User: How can a helical binder suit a site where oily side chains lie among charged ones, burying the first without stranding the second? The target is an HTH MarR-type domain-containing protein from Candidatus Pelagibacteraceae.

Target sequence: MSILLKSHASQKLKSKSNISEEFLPDKKKIDIKTFSSKVLTDLYKFSLSKNKLIRFFFSSRLHLILILEIVNAKNNENSFEYLCEKIDKQLGKRTTIQKILNDAIKIGLISKVPSKKDKRIKYFSATNEFTDAIETWILQKN

Starting 65-residue minibinder: SEIEEIEEEFEEKILRLREEEEELIKKLREAGAPKKEIRRIRIIYFGGEYLAAMDYADALAAAEQ

Predicted complex (target, then binder):
Amino acid sequence: MSILLKSHASQKLKSKSNISEEFLPDKKKIDIKTFSSKVLTDLYKFSLSKNKLIRFFFSSRLHLILILEIVNAKNNENSFEYLCEKIDKQLGKRTTIQKILNDAIKIGLISKVPSKKDKRIKYFSATNEFTDAIETWILQKN
Amino acid sequence: SEIEEIEEEFEEKILRLREEEEELIKKLREAGAPKKEIRRIRIIYFGGEYLAAMDYADALAAAEQ
Repeated sequence: MSILLKSHASQKLKSKSNISEEFLPDKKKIDIKTFSSKVLTDLYKFSLSKNKLIRFFFSSRLHLILILEIVNAKNNENSFEYLCEKIDKQLGKRTTIQKILNDAIKIGLISKVPSKKDKRIKYFSATNEFTDAIETWILQKN
Repeated sequence: SEIEEIEEEFEEKILRLREEEEELIKKLREAGAPKKEIRRIRIIYFGGEYLAAMDYADALAAAEQ
């Protein structure tokens, strides 16, 4: 997530490469109108997917960011409090984040797991059903 | 035009995301990272493209008002 949060955090994770740029295709010659129209059409397709996990994941900016934070989290760090602190307050209030997480659990997208350090602390983990579904979609899109 | 600028910024963002993903996956493979870690990175960058698409759609809607 931190590498995908727009603006400051996303750009800080970009490392400046010292690698020679002698082989970078000229991507700026792609037909911008056709490219843009195709991506918008694909985004619309995801909202109509038969798979409820895919539809939920893509249902809003907050859904996408929140679930990606859970996918990106390493070992036992993404508790409810952590997620509320990490998410920009203007993207979503605490109660909205709680509802999204509860709904995601209900449909089997994430699960709630007790921390090994403190069994009273719960963190979220993406289910295999979800990560399998997304990977299948990624392979089909290519 | 304003719309052309929005489309160009979106394309540049997508190209940058794909370049970053490719570079990171290359580094992870060289380090012997497990397939699960590579899968996690692919999911993150895939989601990042649709975040950019949502920003692009918002910008288009605002420009047409």

Advisor: Each substitution has to be judged on shape and polarity, against the incumbent, the best design so far. All structures and binding effects here are computational predictions, with no experimental measurements behind them.

User: Binder Glu20, in helix 1, grazes target Lys14. Is it correct that Glu20Ser is predicted to outperform the incumbent?

Advisor: Incorrect; predicted performance is on par, and the incumbent stays. Serine makes no steady target contact, so this position probably contributes little.

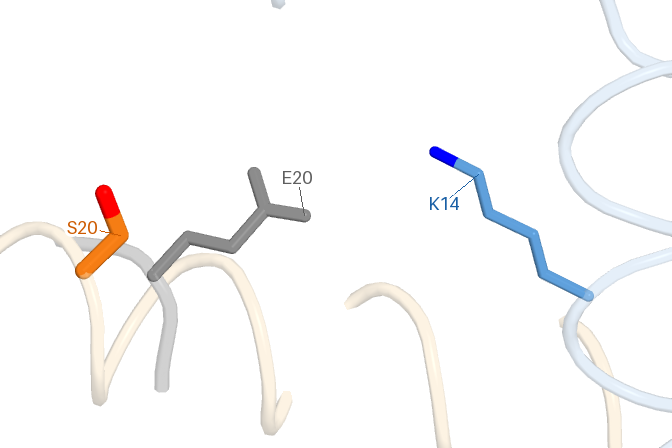
Glu20Ser near target Lys14, with the old side chain gray, the new one orange and target residues blue. These views use one predicted model apiece and draw its polar contacts as dashes; only those that persist from model to model count as bonds in the text.

User: Binder Ala57, in helix 2, just reaches target Leu40. Characterise the predicted outcome of Ala57Tyr.

Advisor: Improved binding is predicted, making this the incumbent. Tyrosine packs against target Ser36 and Leu40 and hydrogen-bonds to the Ser36 backbone. Its ring and hydroxyl seem to use a surface that alanine is too short to cover.

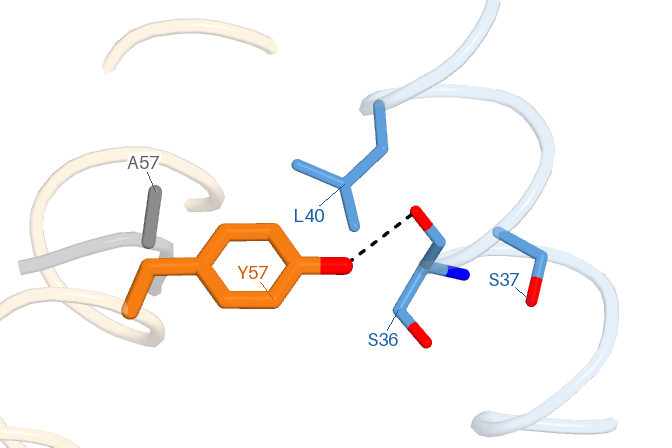
Ala57Tyr with target Ser36, Ser37 and Leu40.

User: Binder Tyr50, in helix 2, contacts target Val39, Phe46 and Phe58 and hydrogen-bonds to Asp42. Is Tyr50Asp a help, a hindrance or neither?

Advisor: A large hindrance to predicted binding. Of those partners, aspartate keeps only Phe58. It likely suffers from losing the ring and bringing negative charge into a mostly oily patch near Asp42.

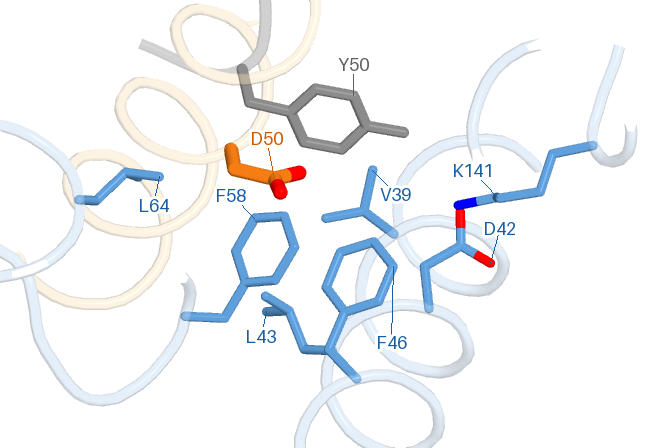
Tyr50Asp with target Val39, Asp42, Phe46 and Phe58.

User: Binder Ile43, in helix 2, rests against target Thr131 and Ile134. Does Ile43His outperform the incumbent?

Advisor: No, it is predicted to underperform badly. Histidine keeps both partners, reaches target Ile138 and hydrogen-bonds to Glu135, but binder Arg39 loses its Glu135 salt bridge and Thr131 contact. The polar ring may fit poorly and compete with that arginine.

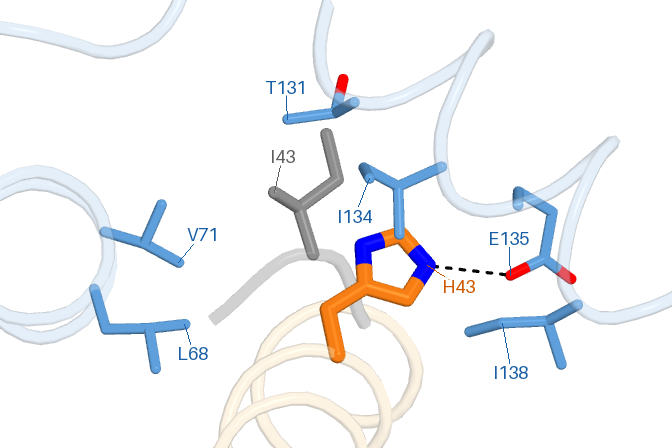
Ile43His with target Thr131, Ile134, Glu135 and Ile138.

User: Binder Gly48, in helix 2, brushes target Leu68. Is it correct that Gly48Val binds better in the model?

Advisor: Incorrect; it is predicted to underperform. Valine meets target Leu4, while binder Glu11 loses a hydrogen bond to the target's Ile30 backbone. Added bulk may disturb how the helices sit.

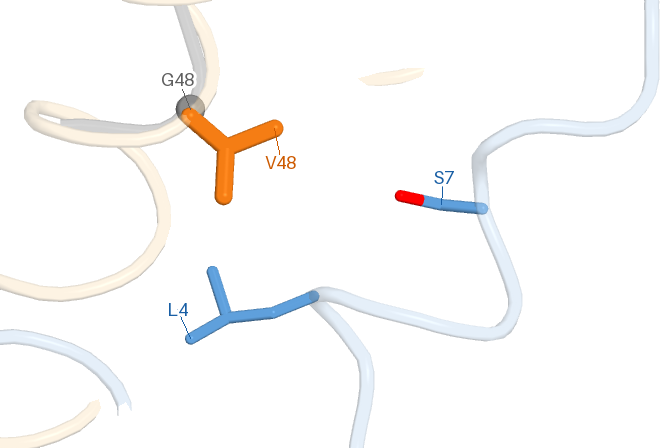
Gly48Val with target Leu4 and Ser7, the old binder laid onto the new pose.

User: Binder Met54, in helix 2, lies against target Leu43, Arg61 and Leu64. Characterise the outcome of Met54Arg.

Advisor: Severely impaired binding is predicted, and the variant cannot be placed reliably on the target. There are no trustworthy new contacts to read, but a positive charge between leucines and beside Arg61 is plausibly costly.

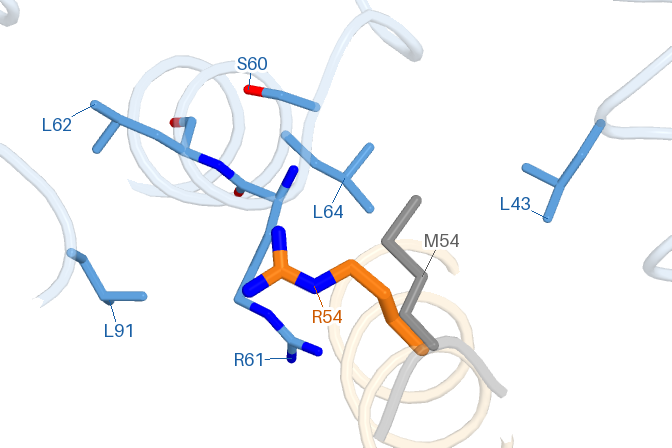
Met54Arg laid onto the earlier design's pose, with target Leu43, Arg61 and Leu64.

User: What is your verdict on Gly48Ala, at the binder glycine that brushes target Leu68: help, hindrance or neither?

Advisor: A predicted hindrance. Alanine still only skims Leu68, and the binder shifts. Since valine also loses ground, the position seems to prefer no side chain, although the contacts reveal no specific clash.

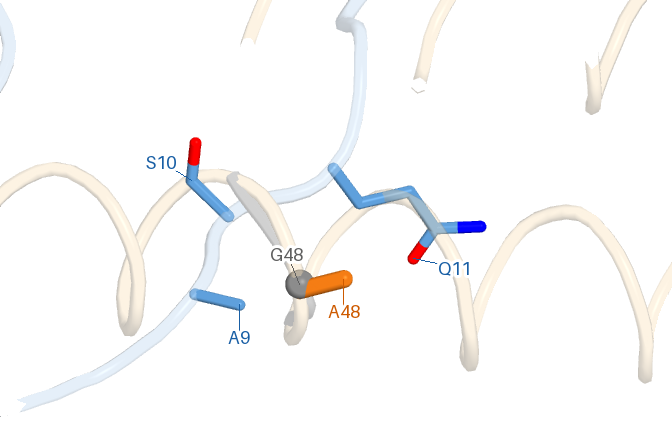
Gly48Ala with target Ala9, Ser10 and Gln11, the old binder laid onto the new pose.

User: Binder Glu11, in helix 1, touches target Ile32 and hydrogen-bonds to the Ile30 backbone. Does Glu11Ala outperform the incumbent?

Advisor: Yes, it is predicted to, and it becomes the incumbent. Alanine packs against target Phe35. The binder repositions, with its Phe10 moving from target Ile32 and Phe35 to Val39 and Leu40. A small nonpolar group may suit this oily surface better than a carboxylate, even at the price of a hydrogen bond.

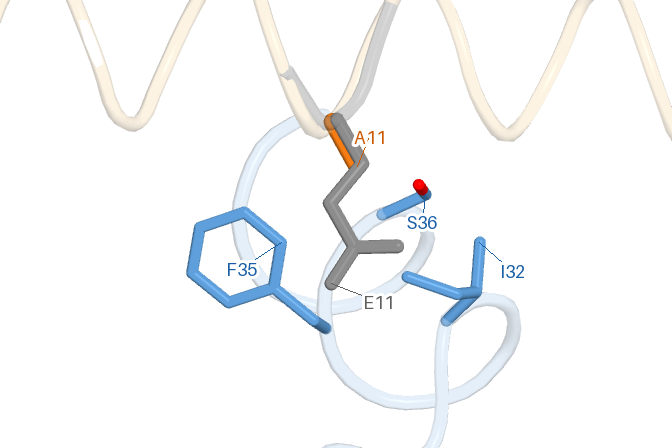
Glu11Ala with target Ile32, Phe35 and Ser36, the old binder laid onto the new pose.

User: Binder Arg39, in helix 2, touches target Thr131 and forms salt bridges with Asp132 and Glu135. Is it correct that Arg39Asn comes out ahead?

Advisor: Incorrect; predicted binding is weaker. Asparagine merely touches Glu135, and in the shifted pose binder Arg42 also loses its bridge to that residue. A short, neutral amide presumably cannot satisfy this acidic pair.

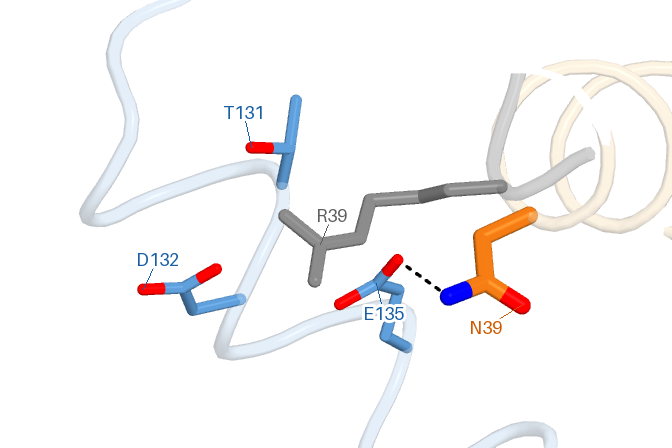
Arg39Asn with target Thr131, Asp132 and Glu135.

User: Characterise the outcome of Arg39Tyr, replacing that same salt-bridging binder arginine.

Advisor: Predicted binding is heavily impaired. Tyrosine contacts only target Glu135, the pose moves, and the bridges from binder positions 39 and 42 again vanish. Both replacements point to a need for positive charge, which size cannot supply.

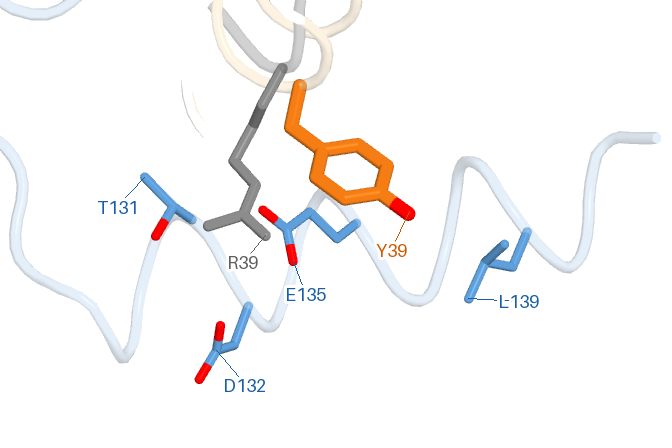
Arg39Tyr with target Thr131, Asp132, Glu135 and Leu139.

User: In the incumbent, binder Ile43 sits against target Val71, Thr131 and Ile134. Is Ile43Trp a help, a hindrance or neither?

Advisor: A major hindrance in the predictions. Tryptophan keeps Val71 and Ile134 and trades Thr131 for Phe130 and Ile138, while the binder shifts and its helix 1 contacts rearrange. Together with histidine, this suggests the pocket prefers a compact aliphatic group to a ring.

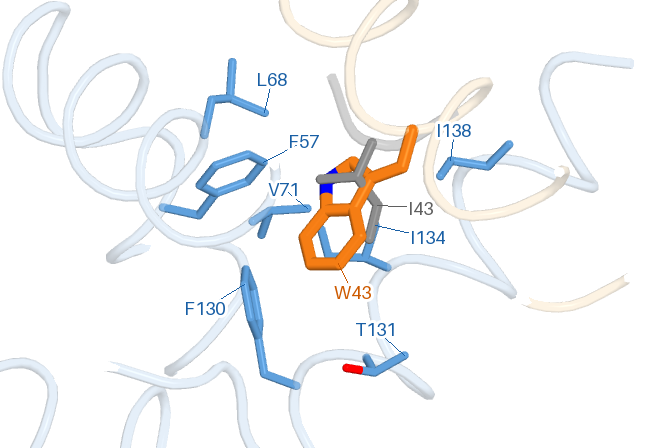
Ile43Trp with target Val71, Phe130, Thr131, Ile134 and Ile138.

User: Binder Tyr50 now contacts target Leu43, Ser47, Phe58 and Leu64. Does Tyr50Trp outperform the incumbent?

Advisor: No, they are predicted to perform alike, so tyrosine stays. Tryptophan keeps the same partners despite a change of pose. Given the aspartate result, an aromatic surface appears to matter more than which ring provides it.

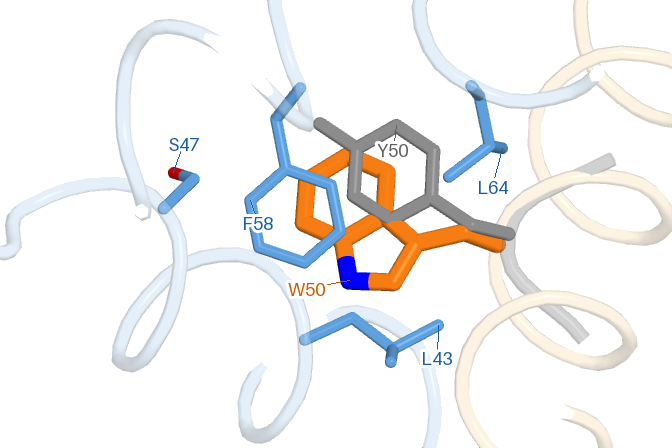
Tyr50Trp with target Leu43, Ser47, Phe58 and Leu64.

User: Binder Leu51, in helix 2, nestles against target Leu64 and Ile65. Is it correct that Leu51Phe beats the incumbent?

Advisor: Incorrect; its predicted binding is far worse. Phenylalanine keeps both partners and adds target Leu68, with the binder displaced. The contacts alone do not explain the loss, though a rigid ring may fit less well than leucine.

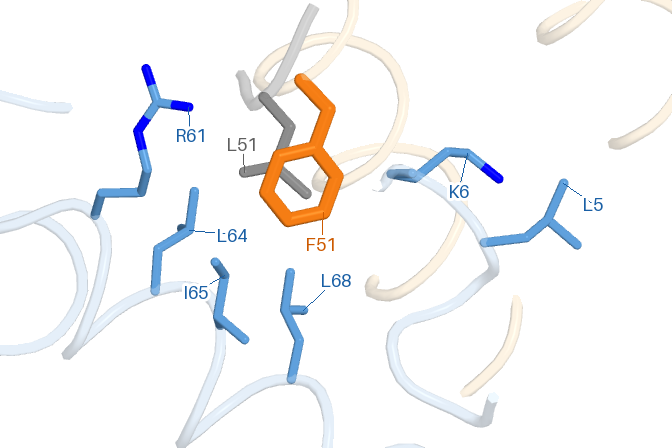
Leu51Phe with target Leu64, Ile65 and Leu68.

User: Binder Gly47, in helix 2, lightly touches target Leu64 and Leu68. Characterise the outcome of Gly47Phe.

Advisor: Impaired binding is predicted. The ring reaches target Phe57, Phe58, Leu68, Ile134, Trp137 and Ile138, and the pose changes. Making room for it may cost more than the extra packing returns.

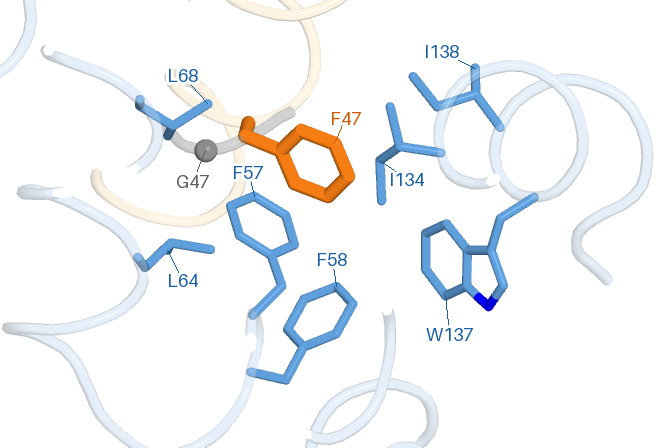
Gly47Phe with target Phe57, Phe58, Leu68, Ile134, Trp137 and Ile138.

User: Binder Phe46, in helix 2, packs against the target's Leu43, Phe46, Phe58 and Ile138. Is Phe46Lys a help, a hindrance or neither?

Advisor: A predicted help, giving a new incumbent. Lysine lies along target Trp137 and Ile138 and hydrogen-bonds to Asn142 and the backbones of Trp137 and Gln140. The pose shifts, returning binder Phe10 to target Ile32 and Phe35. Lysine's carbon chain probably preserves some packing while its amine finds polar partners at the end of the target helix.

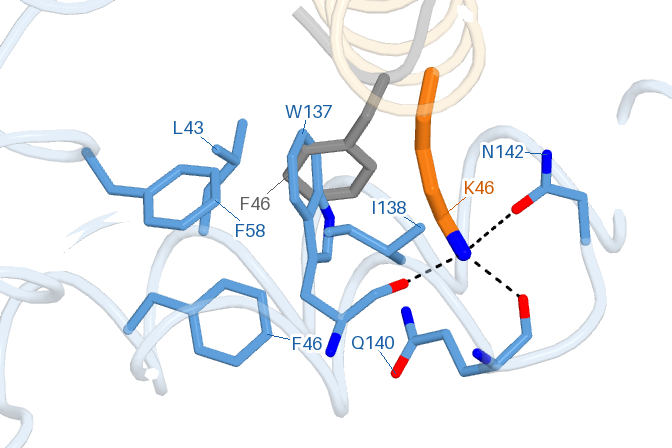
Phe46Lys with target Phe58, Trp137, Ile138, Gln140 and Asn142.

User: Binder Arg18, in helix 1, makes glancing contact with target Phe35 and Asn142. Does Arg18His outperform the incumbent?

Advisor: No, it is predicted to underperform. Histidine has no stable target partner, and as the binder moves, its Glu7 leaves target Ile32 and its Ile14 leaves Ile30. Arginine may help position helix 1, though its own contacts explain little.

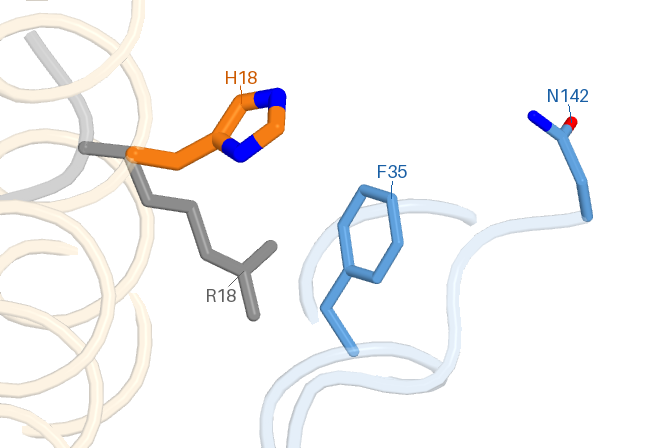
Arg18His with target Phe35 and Asn142.

User: Which design is best overall, and what does this target want?

Advisor: The best carries Ala57Tyr, Glu11Ala and Phe46Lys. It is predicted to bind far better than the start, with a confidently modelled interface.

Final sequence: SEIEEIEEEFAEKILRLREEEEELIKKLREAGAPKKEIRRIRIIYKGGEYLAAMDYYDALAAAEQ

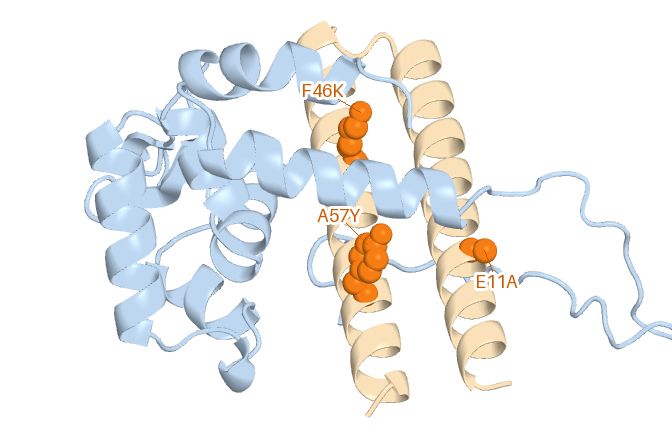
The final complex, with the target pale blue, the binder pale orange and side chains that differ from the start as orange spheres.

The predictions favor an interface carried mainly by binder helix 2. Its core wants fitted nonpolar side chains: Ile43 against target Val71 and Ile134, Leu51 against Leu64 and Ile65, and Met54 against Leu43 and Leu64. Binder position 50 favors an aromatic ring, and positions 47 and 48 do best as glycine among the residues tried.

Around that core, the predictions favor binder Arg39 facing target Asp132 and Glu135, Lys46 reaching the backbone of target Trp137 and Gln140, and Tyr57 packing and hydrogen-bonding at target Ser36. Binder Asp55 and Asp58 pair with target Arg61 in the model, though neither is tested. In binder helix 1, Phe10 and Ile14 cover target Phe35, and position 11 prefers alanine to glutamate.

The changes to avoid, by these predictions, are aspartate at binder position 50, arginine at 54, rings at 43, 47 or 51, added bulk at 48, histidine at 18 and loss of the positive charge at 39.